# A nanobody against a Vibrio HD/PDEase domain protein

The target was an HD/PDEase domain-containing protein from Vibrio, possibly a single domain of it. The site was a mostly helical surface combining aromatic and charged side chains.

Target sequence: MNNELEIKLESIAAQSMKKSDPSHDMMHVNRVVKNCKYLSRFYQNVDMDVLITAAYLHDVISYPKNSDENKDASRHAAEYASQLIREIPDFQEEKVNQLKHVIQAHSYSSQIEAMSIEAQILQDADRLDALGAIGIARCFIVGGKFASSISHPSEPNPTVHQRPLDDKNYIVDHFYKKLLKLEQKLNTEAAKEIARARVLFMQDFLTHLYEEMAI

Starting nanobody (VHH) sequence: QVQLQESGGGLVQAGSSLRLACAATGSTFSRYIMGWYRQAPGKQRGMVAIISEYGFTNYADSVKGRFTISRDNAKNTVYLQMNSLKPEDTATYYCHADRDGYGYGGAGFEDYWGQGTQVTVSS

Here is the predicted structure of the unmutated complex.
Amino acid sequence: MNNELEIKLESIAAQSMKKSDPSHDMMHVNRVVKNCKYLSRFYQNVDMDVLITAAYLHDVISYPKNSDENKDASRHAAEYASQLIREIPDFQEEKVNQLKHVIQAHSYSSQIEAMSIEAQILQDADRLDALGAIGIARCFIVGGKFASSISHPSEPNPTVHQRPLDDKNYIVDHFYKKLLKLEQKLNTEAAKEIARARVLFMQDFLTHLYEEMAI
Amino acid sequence: QVQLQESGGGLVQAGSSLRLACAATGSTFSRYIMGWYRQAPGKQRGMVAIISEYGFTNYADSVKGRFTISRDNAKNTVYLQMNSLKPEDTATYYCHADRDGYGYGGAGFEDYWGQGTQVTVSS
Repeated sequence: MNNELEIKLESIAAQSMKKSDPSHDMMHVNRVVKNCKYLSRFYQNVDMDVLITAAYLHDVISYPKNSDENKDASRHAAEYASQLIREIPDFQEEKVNQLKHVIQAHSYSSQIEAMSIEAQILQDADRLDALGAIGIARCFIVGGKFASSISHPSEPNPTVHQRPLDDKNYIVDHFYKKLLKLEQKLNTEAAKEIARARVLFMQDFLTHLYEEMAI
Repeated sequence: QVQLQESGGGLVQAGSSLRLACAATGSTFSRYIMGWYRQAPGKQRGMVAIISEYGFTNYADSVKGRFTISRDNAKNTVYLQMNSLKPEDTATYYCHADRDGYGYGGAGFEDYWGQGTQVTVSS
């Protein structure tokens, strides 16, 4: 990946995301790019043009988390990314189908198996951004936008009596429903080690949270 | 700041083994991707082996199976065990600390390099 292509890709991604909250969206994109670059160093034959292009463009189409359209987001992002990249002569045209697969496969809702090392790395890089301190912060930002409560009013820790999880209304429940399980779903061993450390931090956060709630 | 000091280079015959060591001082060693790079006369400096802060490794194809990188975070030291040495392994070997490890990146971060140690393999 050359610096000129990467600068163009960052600019294209930022421009495409202006209507929502491009500083927050681009901050996520830049962290995912950084994670992809880190993970790629430990695996052979990674096509960095495909991987880093996919990382910059993977969120160019996004829908609200609770919308029905969100299941199509990765497919639409892959199609839109293929249009954007055709206007960049630096990107090799023969790699466009590979790029589309990597973007399309990165999301859970696509149900497309990540068959290439690039797709596996991007999936892991994106999931890592949901974990650790940044994952906690992002989880509460999203909950605040939907007027979710921090936790259930009388059973903040859902595991004590095994109550049904409701992560629409209770932010803490999202940890147990999804976030704390992400480590087991990663593709690469390098990403699993990072995720383990991040999950341990999140569990420690919850322990302190419950102590402050006097439960 | 990190200061890196290599040792263990020398002149050996083909088929021999050497162990390089790189001692790091002046900063938190455990947060860096550590590596060995080499440069033969008239050639560009190239990666030989890297090791993450978590112990994951990658090697140049030319040394895979013959060289092993390891680290000891308690001693702030990274090692390169070089077995079955060939004349084409002749180079100056440099220790490298990469601040673009986990949690670092972007403009303004510095890589740190050692002074280099010579390895010469005679046929």

Every structure and every verdict on binding here came from computation, not measurement. Numbering is sequential along each chain and follows no antibody scheme.

In the starting model, the nanobody's binding loops, CDR1, CDR2 and CDR3, met a target stretch containing Y38, R41, F42 and Q44, and another running from E189 to R198. Each variant was made by replacing nanobody residues in the running best, and was then compared with it.

## The loops around target Y38, R41 and F42

The first variant combined R to L at position 31 with E to P at position 53, and predicted binding was far weaker. Binder R31 in CDR1 had made no steady contact, while E53 in CDR2 had lain against target Y38 and hydrogen-bonded to it. The variant could not be placed reliably on the target, and neither replacement could be singled out as the cause.

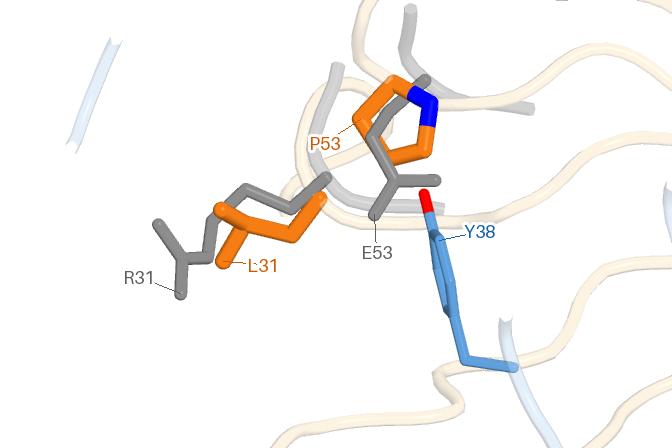
R to L at position 31 and E to P at position 53, with old side chains in gray, new ones in orange and target Y38 in blue. Dashes in these pictures mark polar contacts in a single prediction; the discussion ignores those that don't recur across predictions.

Pairing E to P at position 53 with Y to L at position 102 was predicted to be deleterious. Binder P53 only grazed target Y38. In CDR3, Y102 had rested against target Y38, I194 and R198 and hydrogen-bonded to R198, whereas leucine reached only Y38. Lost hydrogen bonding at either position may have contributed.

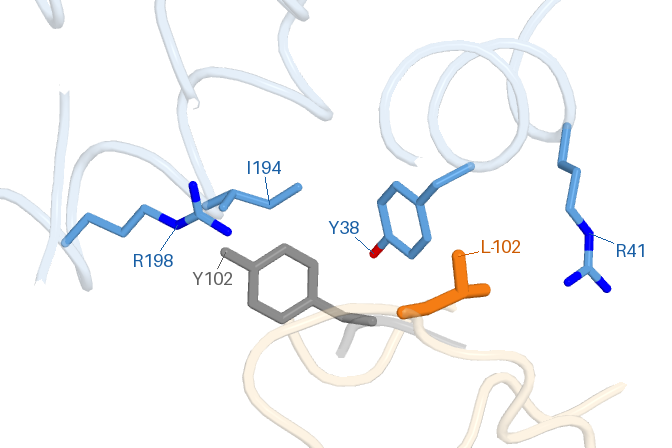
Y to L at position 102, with target Y38, R41, I194 and R198.

Replacing I with R at position 50, in CDR2, was predicted to be very harmful. The isoleucine had packed against target R41 and F42, and with arginine no convincing complex emerged. A long, positive side chain probably suited neither the nonpolar ring of F42 nor the like charge of R41.

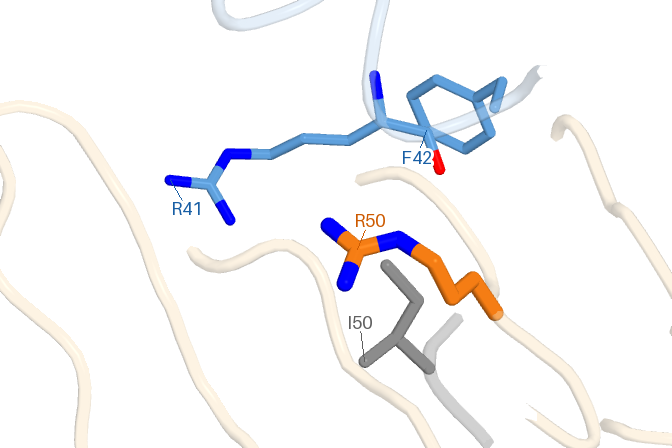
I to R at position 50, with target R41 and F42.

The CDR2 replacement T to V at position 57 was predicted to be neutral. These similarly shaped side chains both just brushed target F42, suggesting that the threonine hydroxyl mattered little. Elsewhere, binder F56 exchanged target E193 for Y43, and binder I33 lost touch with target R41.

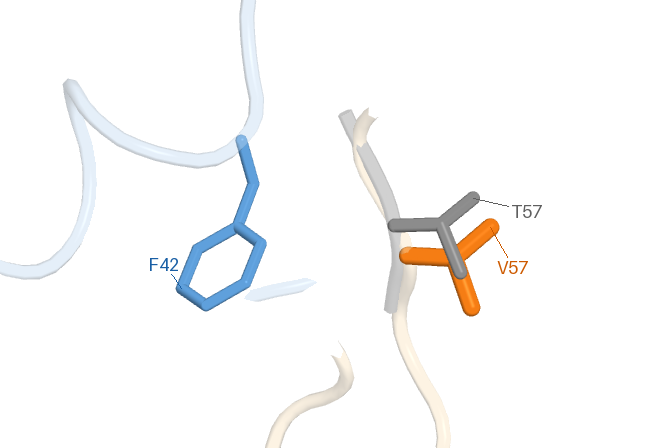
T to V at position 57, with target F42.

With Y to L at position 59, also in CDR2, predicted binding stayed about the same. A glancing contact with target Q44 became a hydrogen bond from the binder's backbone, which requires no particular side chain. Binder I33 and F56 shifted as in the previous variant, and the starting design remained the running best.

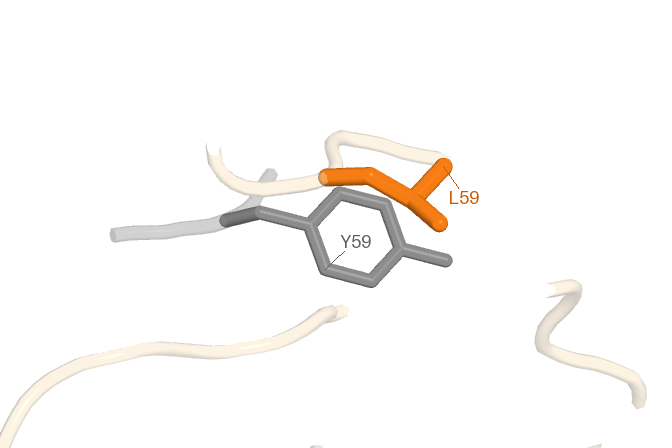
Y to L at position 59, with no target residue near enough to draw.

## CDR3 beside target R41 and K34

Predicted binding became much weaker with D to W at position 98. The aspartate had formed a salt bridge with target R41, and the tryptophan variant had no dependable binding arrangement. Removing the arginine's negative partner was a likely cause, although the bulk of the new ring could also have interfered.

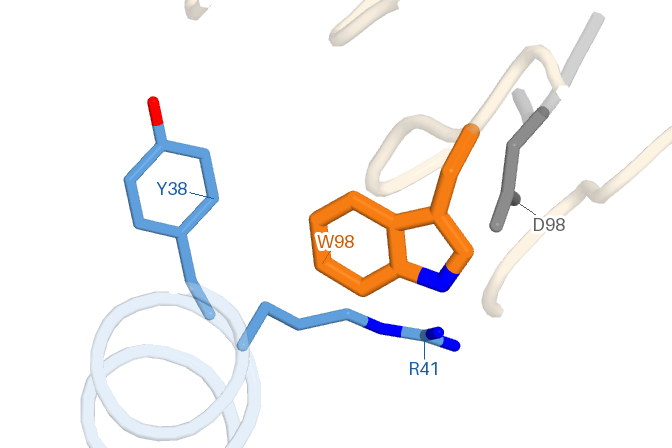
D to W at position 98, with target Y38 and R41.

G to N at position 105 was predicted to be harmless, but brought no gain and was not kept. The glycine had skimmed target K34, and the asparagine found no steady partner, so this position seemed peripheral. Binder F56 again traded target E193 for Y43.

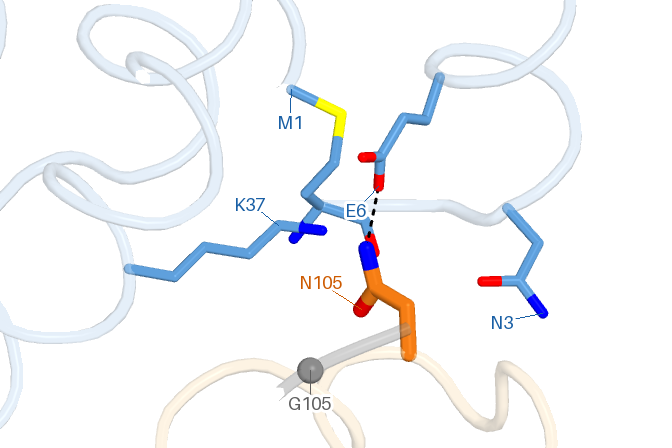
G to N at position 105, with the old binder overlaid on the new pose and target M1, N3, E6 and K37 drawn.

## CDR1 and CDR2 between target F42 and E193

In CDR1, I to V at position 33 was predicted to be beneficial, and this variant became the running best. Isoleucine had contacted target Y38, R41 and F42, while valine kept Y38 and R41 in this model. Valine is also branched and nonpolar but is one carbon smaller, so it may have let neighboring residues settle more comfortably. The contacts alone did not explain the gain.

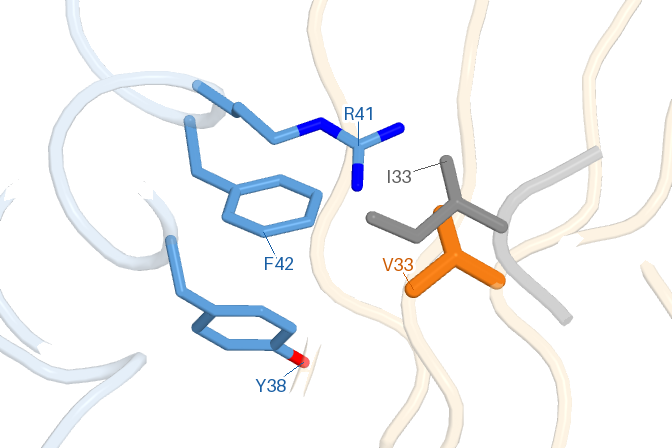
I to V at position 33, with target Y38, R41 and F42.

The next variant added E to P at position 53 and F to L at position 56. Predicted binding was stronger, and both replacements were carried forward with V33. Proline gave up the hydrogen bond to target Y38 and hardly touched it. Binder F56 had lain against target E189, A190 and E193, whereas L56 met F42, E189 and A190, and binder S52 gained a hydrogen bond to target E193.

A smaller side chain or a stiffer loop might have seated CDR2 better, but the effects were not separated. Proline's presence in the earlier, weaker pairs had evidently been no reason to rule it out.

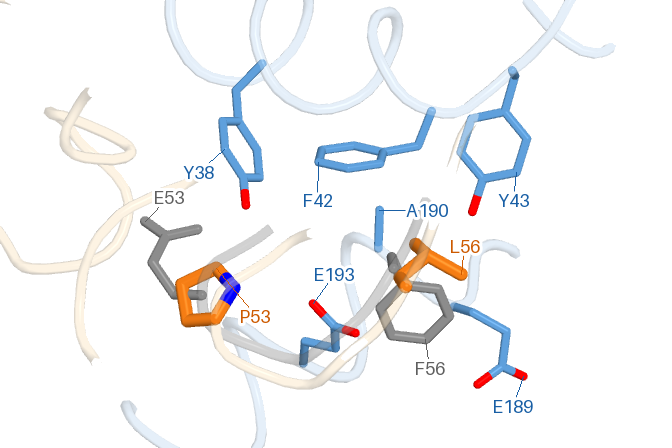
F to L at position 56 and E to P at position 53, with target Y38, F42, Y43, E189, A190 and E193.

Together, V to Q at position 33 and I to F at position 50 were predicted to be strongly deleterious. In the running best, binder V33 now sat against target Y38 and F42, and binder I50 against target R41 and F42. The variant yielded no trustworthy complex. A polar amide among aromatic rings, an oversized ring in a snug space, or both could have been responsible.

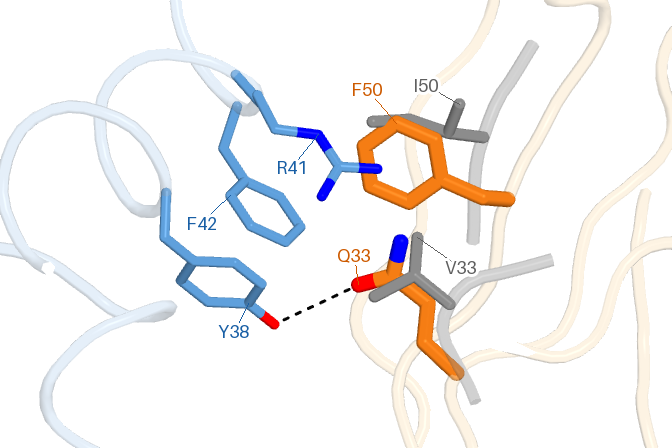
V to Q at position 33 and I to F at position 50, with target Y38, R41 and F42.

L to Y at position 56 made predicted binding far weaker. Tyrosine retained the leucine's contacts with target F42, E189 and A190 and even added Y43, so lost contact was not the explanation. Its rigid ring or its hydroxyl may have fitted poorly between the target's helices. Touching more residues did not amount to a better fit.

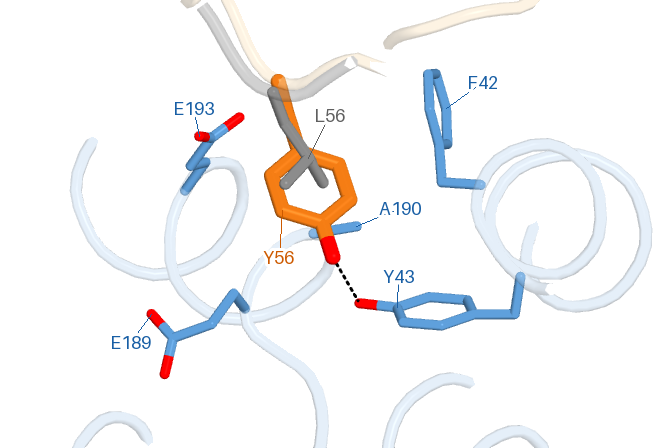
L to Y at position 56, with target F42, Y43, E189, A190 and E193.

Y to G at position 54, in CDR2, was predicted to be helpful and joined the running best. The tyrosine had leaned on target E193, whereas glycine hydrogen-bonded to it through the backbone. With no side chain and more freedom to bend, glycine plausibly let the loop present a backbone NH to the carboxylate.

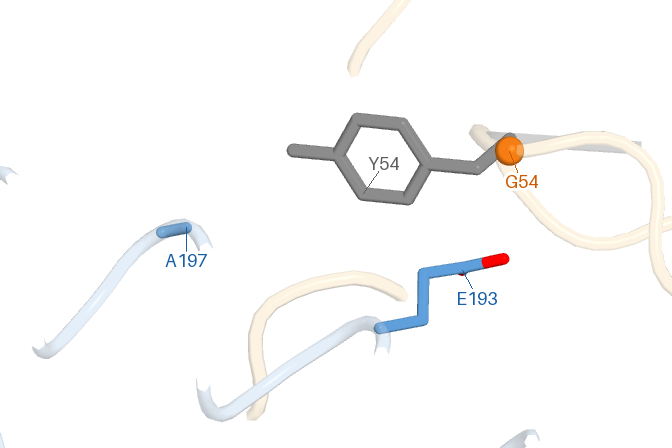
Y to G at position 54, with target E193 and A197.

## The CDR2 edge from target Q44 to E193

The replacement N to I at position 58 was predicted to be harmful. Asparagine had hydrogen-bonded to target Q44 and to the backbone of target R41 while resting on F42. Isoleucine packed against target F42, Y43 and Q44, but its side chain cannot form hydrogen bonds. Neither that packing nor a new contact between binder Y102 and target E193 appeared to compensate.

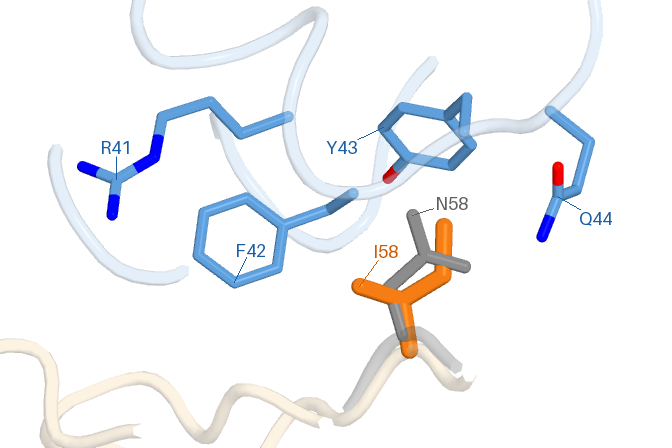
N to I at position 58, with target R41, F42, Y43 and Q44.

Predicted binding was essentially unchanged by G to E at position 55, which was not retained. Both residues made only marginal contact with target E193. A negative charge close to that glutamate could have been costly, so the new side chain probably stayed clear of it.

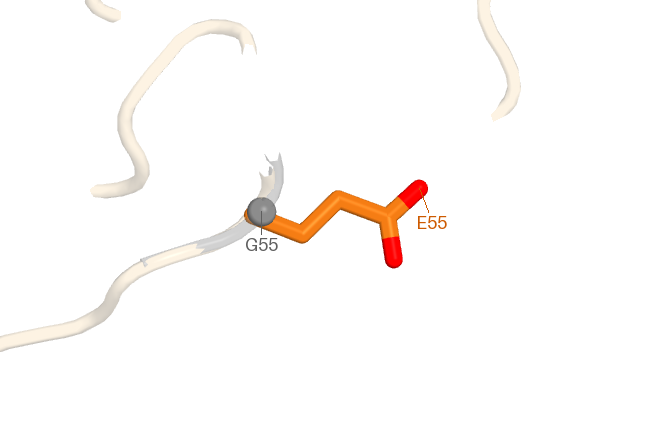
G to E at position 55, with no target residue close enough to show.

Restoring two starting residues, through V to I at position 33 and L to F at position 56, was predicted to be highly deleterious. Binder I33 touched target Y38 and F42, as valine had. Binder F56 kept target F42, E189 and A190 and added Y43, just as tyrosine had. That resemblance suggested that a ring at position 56 was unfavorable, but the larger residue at position 33 could have shared the blame.

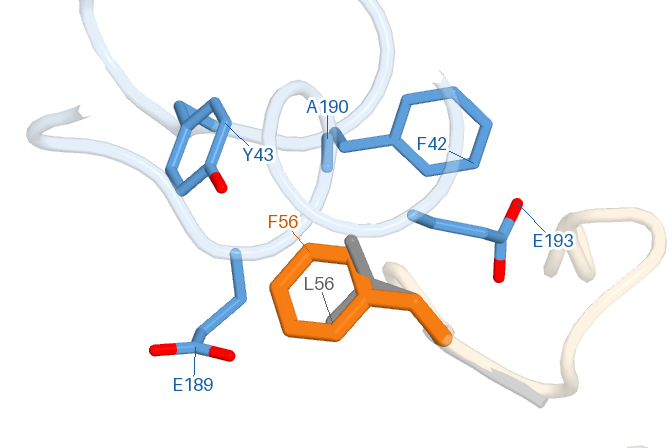
L to F at position 56, with target F42, Y43, E189, A190 and E193.

With L to A at position 56, predicted binding was weaker. Alanine still touched target F42 and A190 and gained a backbone hydrogen bond to E193, but it no longer reached E189. Read alongside the tyrosine variant, this pointed to a preferred size: a methyl group seemed too little and an aromatic ring too much.

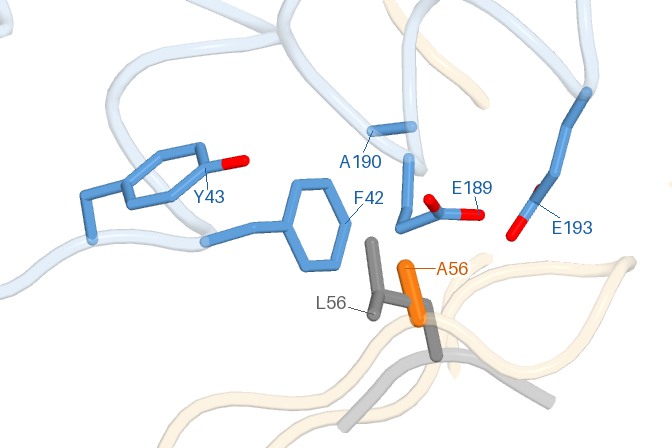
L to A at position 56, with target F42, Y43, E189, A190 and E193.

N to L at position 58 was predicted to be deleterious. Leucine lay against target F42 and Q44 without the asparagine's hydrogen bonds to Q44 and the R41 backbone, although binder D61 picked up a bond to target Q44. Since leucine is close to asparagine in shape, and isoleucine had also fared worse, the polar amide was probably what mattered.

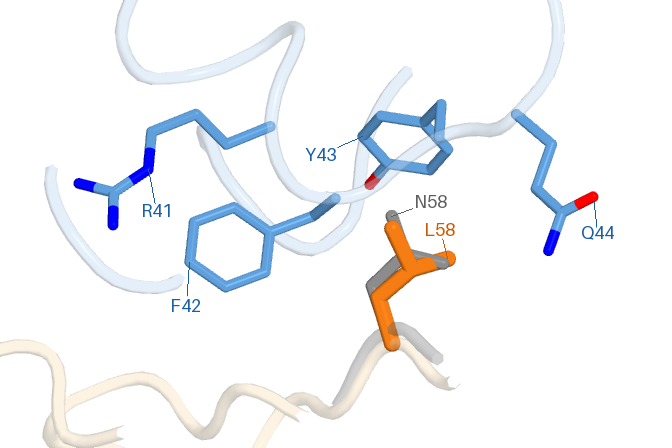
N to L at position 58, with target R41, F42, Y43 and Q44.

## CDR3 beside target R198

G to Q at position 103 was predicted to be neutral, leaving the running best unchanged. The glycine backbone had hydrogen-bonded to target R198, while glutamine only brushed target K34 and Y38. That bond apparently contributed little, or its loss was offset in a way the contacts did not reveal.

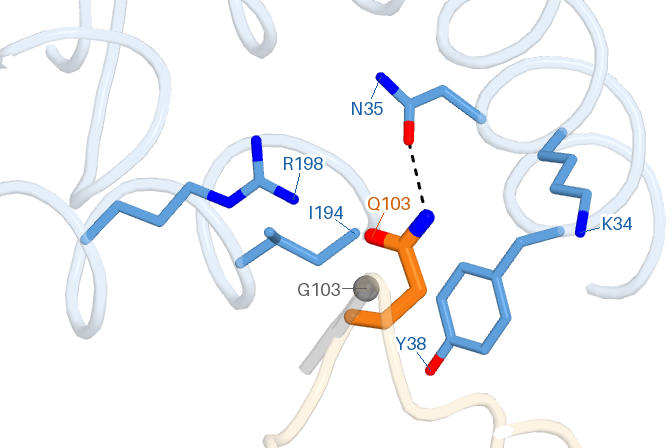
G to Q at position 103, with target K34, N35, Y38, I194 and R198.

## The whole interface

The best design overall carried I to V at position 33, E to P at position 53, Y to G at position 54 and F to L at position 56. Its predicted binding was far stronger than that of the starting nanobody, and its interface was modelled with confidence.

Final sequence: QVQLQESGGGLVQAGSSLRLACAATGSTFSRYVMGWYRQAPGKQRGMVAIISPGGLTNYADSVKGRFTISRDNAKNTVYLQMNSLKPEDTATYYCHADRDGYGYGGAGFEDYWGQGTQVTVSS

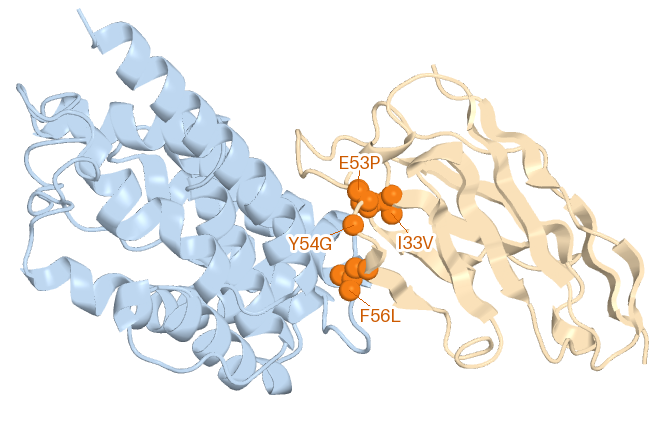
The final complex, with the target in pale blue, the binder in pale orange and the side chains that differ from the start as orange spheres.

The predictions favored modestly sized aliphatic side chains around target F42. On the binder, these were V33, which also met target Y38; I50, which met target R41; and L56, which reached target E189 and A190.

Around that core, they favored matched polar partners: a negative side chain at binder position 98 for target R41, and an amide at position 58 for target Q44 and the R41 backbone. Target E193 was met by the hydroxyl of binder S52 and the backbone of G54, in a loop containing P53, whose own contribution was never isolated. Binder positions 55, 57, 59, 103 and 105 each tolerated the replacement tried.

On the binder, the predictions argued against arginine at position 50, tryptophan in place of the acid at 98, nonpolar substitutes for the amide at 58, and either an aromatic ring or a side chain as small as alanine at 56.